Designing a helical minibinder for a PemK family protein

This site on a PemK family DNA-binding protein mixes lysines and arginines with exposed aromatic and aliphatic side chains. A binder has to cover the nonpolar patches while accommodating the charges and backbone groups around them. All structures and outcomes here are computed predictions, with no lab measurement behind them.

Target sequence: MEDQFPQGYFYARKGEDKMGRKNRPVKIRKKSLPDVTRIQPPKRMDIWYAHLRENTGTSVQEGSRPVLVISNDMANKNSDVVTVIPLTSQMKRIELPTHCIIRDLLDEDSVVLAEQITAIPKWRLHRKLCSCTDEVQVNEIERAVKVQLGLEDI

Starting binder: GLRRQARMYRRMIAILKVKMARLLAEDIDVVKEIDEQEGAGKNTEAVKAAKKRSLELQAAYQTADKLKEANEILLEDTEDDIEDLEEAGIEDDD

The predicted pose of the binder on its target:
């Protein structure tokens, strides 16, 4: 855990002389408090809980589920629309080059379904779950997207 | 005391988690209503109001989440202080 606080603190009995007041290091908070007055836009490689429109009679992912935001941050900040990729916890067809497994990031291992990349209105993003920051995993997701879009060979 | 303070932060975190779950559930219901109305070609003004409501619910959720995070940070700091007092043999007042 990278949140460890320096362990150099010690306490002296207080209400007495100035020596007790001067021997305590100032505790430094590991994390700054969040600005609760500022709403954050979705960012690229965020995973959000979203409600996807119902698609009767297809294998297209629908309903409330995690999605990965893949649109660039200028668009994410300034557009009413974001580009997302749905996730599923069903480990089917994981060998497909448009599928990418995400591990150790959500409660369950999940598959990014790059072939189902789609644009949705921002208001369909309910809450942020986490962000994918691991460079290897980001590269794998990007490759799956490139394959789906015909920008990279299988 | 520090232990009472820690109990206060834990209680606030629990309250905020319940609030967040309720906001999410309400937002999901609002979005389903929007999808139903747009699928039926109904009232554009009601759909616009529902979309605005969904955005308000999402903003409230994010605010609650940030407040929960703040309480978690303060709780961690307080727990560290309690641990320091215990190592020094100092009794905390509840």
């Amino acid at each position: 855990m990278e949140d460890q606080f320096p362990q150099g603190y010690f306490y002296a009995r207080k209400g007495e002389d100035k020596m007790g007041r001067k021997n305590r290091p100032v505790k430094i908070r590991k994390k700054s408090l969040p600005d609760v007055t500022r709403i954050q836009p979705p960012k690229r490689m965020d995973i959000w809980y979203a409600h996807l429109r119902e698609n009767t009679g297809t294998s297209v992912q629908e309903g409330s589920r995690p999605v990965l935001v893949i649109s660039n941050d200028m668009a994410n900040k300034n557009s009413d629309v974001v580009t997302v990729i749905p996730l599923t916890s069903q480990m089917k067809r994981i060998e497909l080059p448009t599928h990418c497994i995400i591990r150790d990031l959500l409660d369950e291992d999940s598959v990014v379904l790059a072939e189902q990349i789609t644009a949705i209105p921002k208001w369909r993003l309910h809450r942020k779950l986490c962000s994918c920051t691991d460079e290897v995993q980001v590269n794998e997701i990007e490759r799956a997207v490139k394959v789906q879009l015909g920008l990279e060979d299988i | 005391g520090l232990r009472r303070q820690a109990r206060m932060y834990r209680r606030m975190i629990a309250i905020l988690k319940v609030k967040m779950a309720r906001l999410l559930a309400e937002d999901i219901d609002v979005v389903k209503e929007i999808d139903e109305q747009e699928g039926a070609g109904k009232n554009t003004e009601a759909v616009k109001a529902a979309k605005k409501r969904s955005l308000e619910l999402q903003a409230a959720y994010q605010t609650a989440d940030k407040l929960k995070e703040a309480n978690e940070i303060l709780l961690e700091d307080t727990e560290d202080d309690i641990e320091d007092l215990e190592e020094a043999g100092i009794e905390d007042d509840d």

In the starting model, the binder's first helix lies against target Y49, H51, W123 and H126. Its second helix runs past target W123 and R127 and along the loop from K27 to Q40. Each variant is compared with the working design, the best so far, and mutation positions refer to the binder.

1. A to V at position 70, with L to F at position 85, leaves the ranking about the same. In the second helix, valine rests on target P34 as alanine did, while neither residue at 85 holds a contact. Binder L74 loses touch with target L33. The added bulk finds no new partner, and neither mutation is kept.

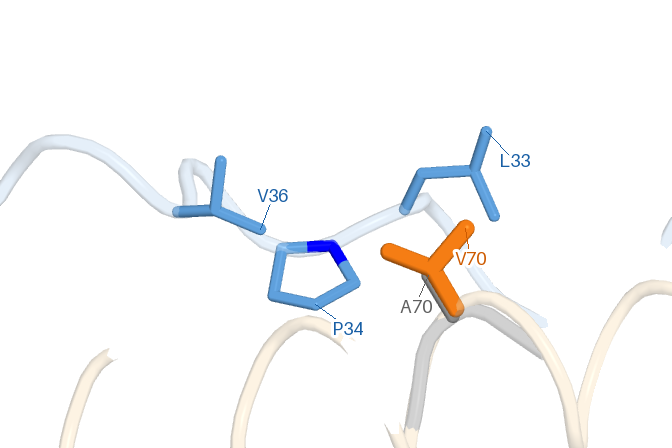
A to V at position 70 near target L33, P34 and V36, with the old side chain gray, the new one orange and target residues blue. In every panel, a dashed line is a polar contact in that particular model; the text counts only contacts that most of the models share.

2. I to N at position 28, with L to M at position 67, also ranks about level. Binder I28 in the first helix packs against target H126, and binder L67 in the second against target V36. The variant cannot be placed reliably, so whether the polar amide or the flexible methionine preserves those contacts is unknown. Both are dropped.

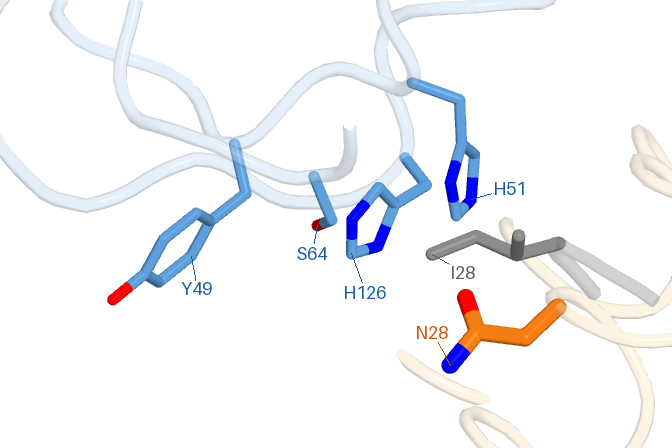
I to N at position 28, with target Y49, H51, S64 and H126.

3. Y to H at position 61, with D to E at position 65, ranks better. Histidine still lies against target R127 but lacks the tyrosine's hydrogen bond, and the longer glutamate just reaches target K128, a suitable partner for an acid. Elsewhere, binder Q58 gains packing on target L125, binder D84 pairs with target K27, and binder K66 loses a hydrogen bond to the target D35 backbone. Neither mutation can be credited alone, and both enter the working design.

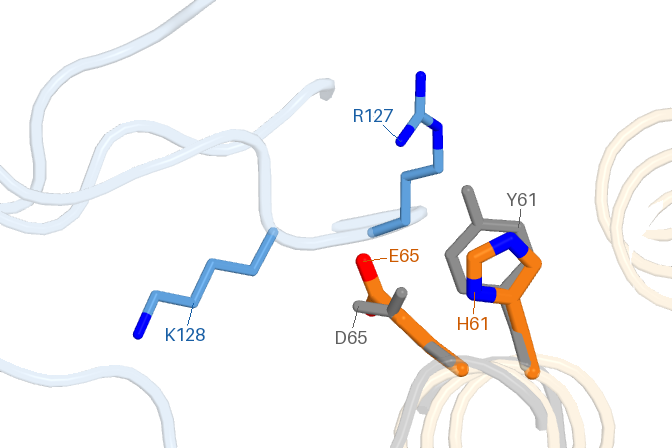
Y to H at position 61 and D to E at position 65, with target R127 and K128 and the old binder overlaid on the new pose.

4. K to D at position 66 weakens the modelled interaction. This second-helix lysine lies across target P34 and V36 and hydrogen-bonds to the backbone of target R38. Aspartate is shorter and cannot donate that bond, which may matter in this design, but the variant's pose is too uncertain to show it. Lysine stays.

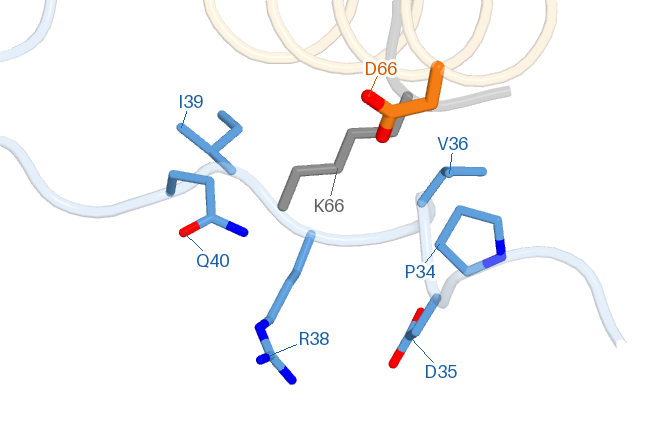
K to D at position 66, with the target loop residues P34, D35, V36, R38, I39 and Q40.

5. E to P at position 45 makes the modelled interaction much stronger. Neither residue has a lasting target contact, yet the pose shifts. Binder Q58 gives up its packing and backbone hydrogen bond at target W123 and bonds to the backbone of target K122 instead. Position 45 is near the start of the second helix, where proline's rigid ring is often well tolerated, so it may help indirectly by setting that helix's placement. Proline is carried forward.

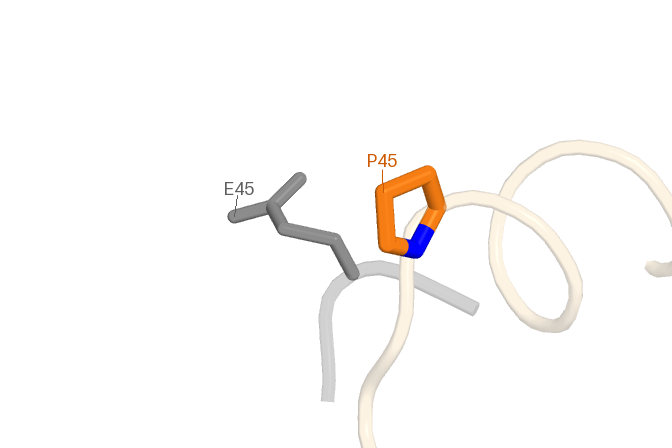
E to P at position 45, with no target residue near enough to draw.

6. K to D at position 66, now in the proline-containing design, ranks far worse. The lysine again packs on target P34 and V36 and bonds to the R38 backbone, and again the aspartate variant has no dependable pose. Losing that hold on the loop is a possible but unconfirmed cause. The mutation is discarded.

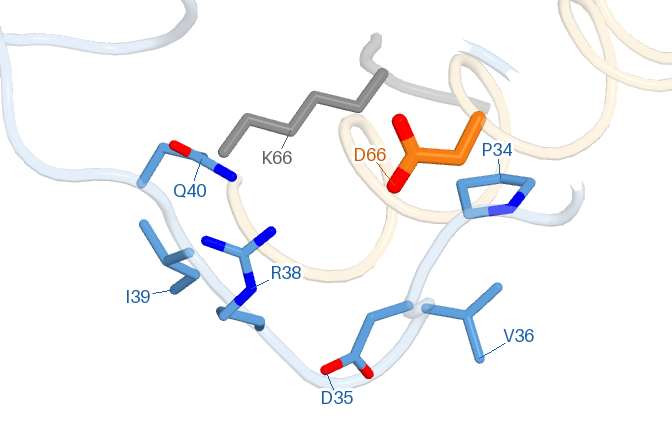
K to D at position 66, beside target P34, V36 and R38 and their neighbours.

7. With D to S at position 27, the modelled interaction gets stronger. This first-helix residue keeps its hydrogen bond to target H126 and now packs against it too. A small, neutral hydroxyl may let the helix settle closer to the histidine, at less cost in shedding water than a carboxylate. Serine joins the working design.

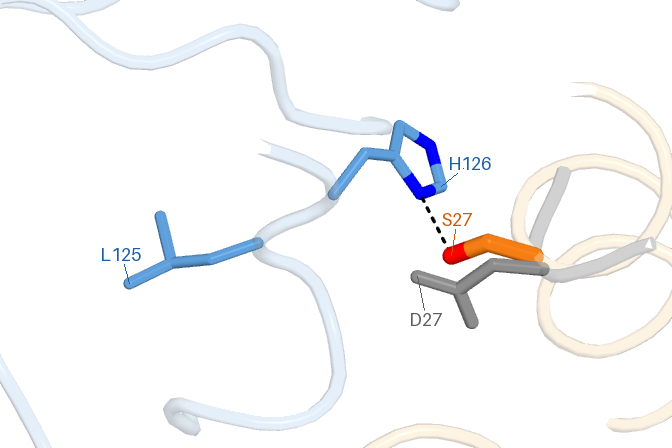
D to S at position 27, with target L125 and H126.

8. V to K at position 31, with E to K at position 65, ranks far worse. Binder V31 sits among target H51, W123, R124 and H126, while binder E65 grazes target R127 and K128. No trustworthy pose emerges for the variant. Both lysines would bring positive charge toward basic residues, and one replaces a compact nonpolar contact, so either could be responsible. Neither is retained.

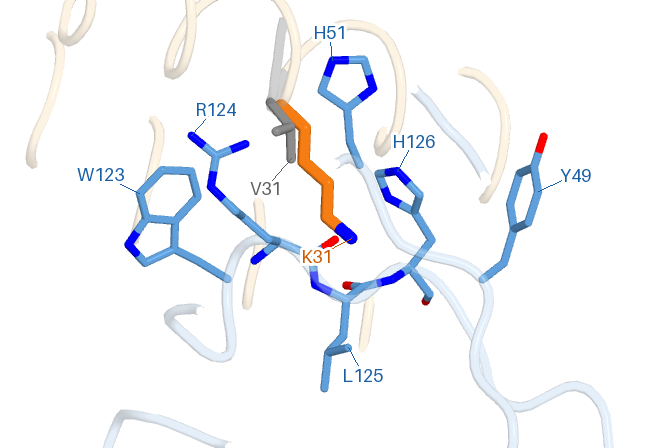
V to K at position 31, with the variant laid onto the earlier pose near target H51, W123, R124 and H126.

9. S to A at position 54, with K to D at position 66, makes little difference to the ranking. In the second helix, alanine keeps the packing on target W123 but loses serine's hydrogen bond to its backbone. Aspartate stays against target P34 and V36 without lysine's bonds to the D35 and R38 backbone. Binder L24 gains contact with target R127. The lost bonds appear dispensable here, though the working design is unchanged.

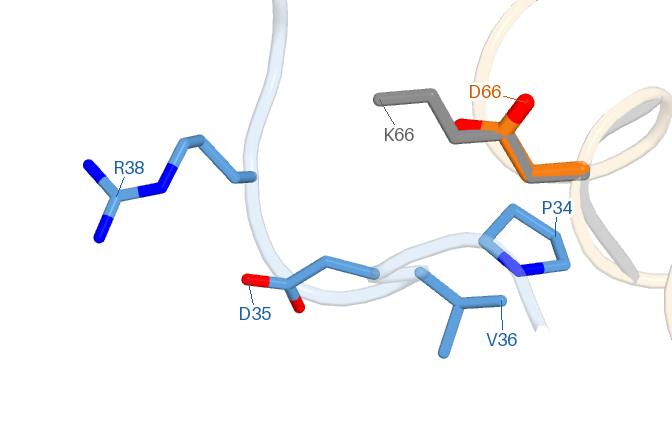
K to D at position 66, with target P34, D35, V36 and R38 and the old binder overlaid on the new pose.

10. S to A at position 54, on its own, ranks about the same. The methyl group still meets target W123, suggesting that the missing hydroxyl and its hydrogen bond contribute little. Serine remains.

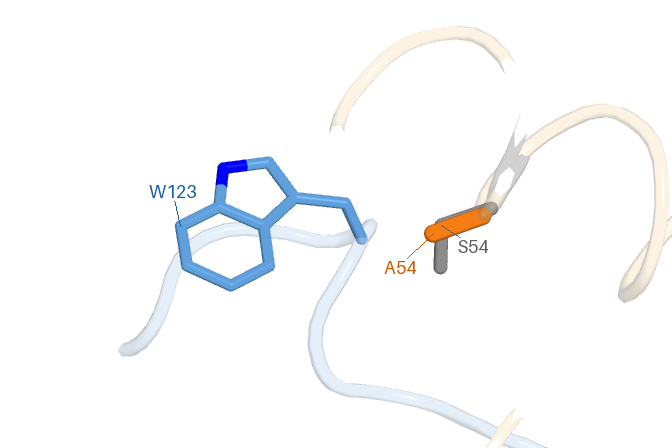
S to A at position 54, with target W123.

11. E to D at position 91 leaves the modelled interaction essentially unchanged. In the binder's tail, glutamate has no steady partner and aspartate only brushes target R21. Such a marginal contact probably adds little despite the opposite charges, and it is not adopted.

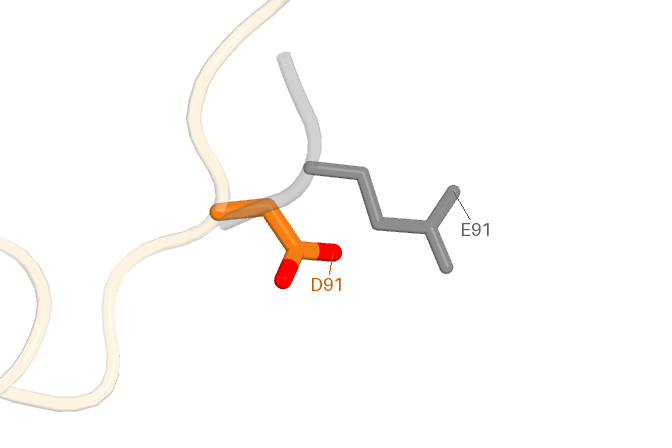
E to D at position 91, with no target residue within drawing range.

12. K to D at position 66, alone in the current working design, ranks about level. The pose shifts, and aspartate keeps the packing on target P34 and V36 without the backbone hydrogen bonds. This design differs from the one in variant 6 only by binder S27, so the earlier penalty seems to depend on context. Perhaps a better-seated first helix makes those bonds less necessary. Lysine is retained.

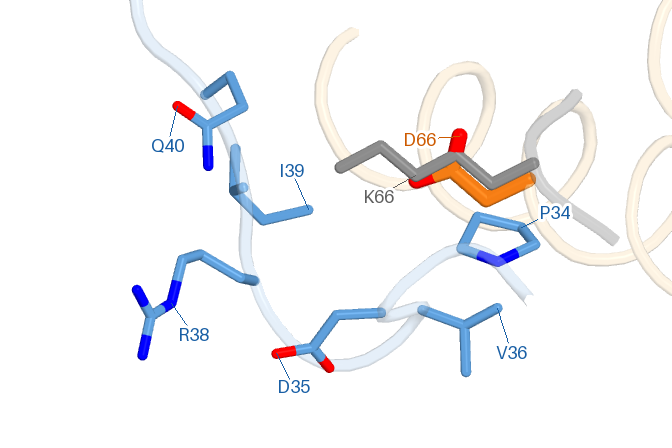
K to D at position 66, alongside target P34, D35, V36, R38, I39 and Q40.

13. E to K at position 83 has no clear effect on the ranking. Neither residue makes a steady target contact from this spot late in the second helix, which may be why reversing the charge is tolerated. Glutamate stays.

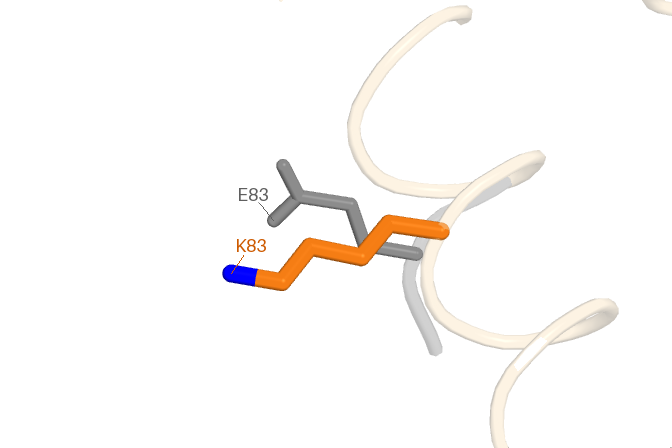
E to K at position 83, with no target residue close enough to show.

14. A to P at position 14, with K to D at position 66, again ranks about the same. Proline can disrupt a helix, but this first-helix position lies off the interface before and after. Aspartate once more keeps only the packing on target P34 and V36. Binder H61 gains contact with target H126, while binder I73 loses target R29. Neither mutation is carried forward.

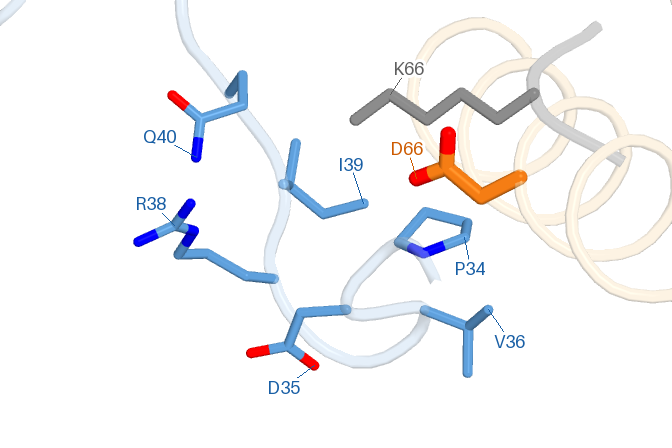
K to D at position 66, with target P34, V36 and R38 and the nearby loop residues.

15. H to A at position 61 leaves the modelled interaction about as strong. Histidine's packing on target R127 gives way to slight contact with target H126 and R127, suggesting that a ring is not needed here. Histidine stays.

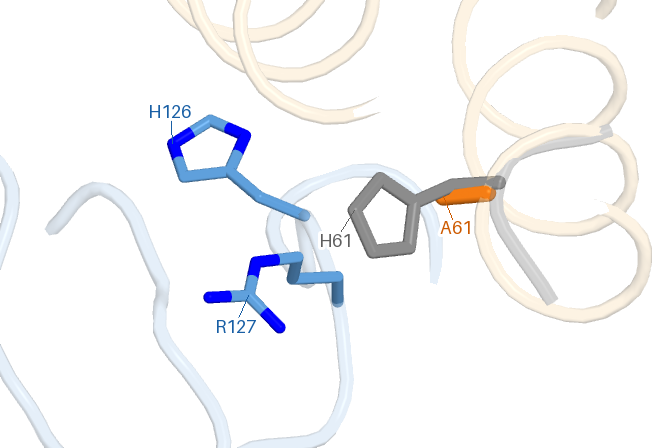
H to A at position 61, with target H126 and R127.

The best design overall is variant 7, which ranks far better than the start and has a confidently predicted interface. It carries D to S at position 27, E to P at 45, Y to H at 61 and D to E at 65.

Final binder: GLRRQARMYRRMIAILKVKMARLLAESIDVVKEIDEQEGAGKNTPAVKAAKKRSLELQAAHQTAEKLKEANEILLEDTEDDIEDLEEAGIEDDD

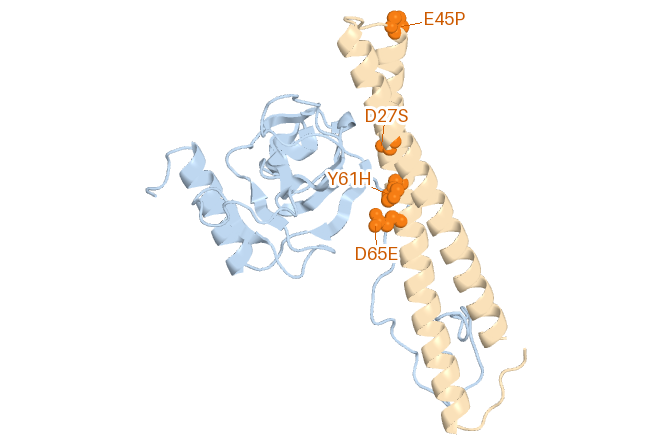
The final complex, with the target pale blue, the binder pale orange and side chains that differ from the start as orange spheres.

The predictions favor nonpolar cover for the target's Y49, H51, W123 and H126, supplied by binder L24, I28, V31, I34 and L55, with a small hydrogen-bonding serine at 27. Binder Q58 and Q62 bond to the target backbone, and binder L67, A70, I73 and L74 line the loop around target L33, P34 and V36. Binder acids D35, D77, D81 and D84 pair with target R124, R29 and K27. Most of these roles come from the modelled contacts and are not tested individually.

Among the tested positions, the predictions most strongly favor proline at 45, away from the interface. Positions 54 and 61 accept alanine. Lysine is the safer choice at 66, since aspartate is neutral in designs with S27 and costly in the earlier ones. The other change to avoid is introducing lysines at 31 and 65 together, facing an already basic surface.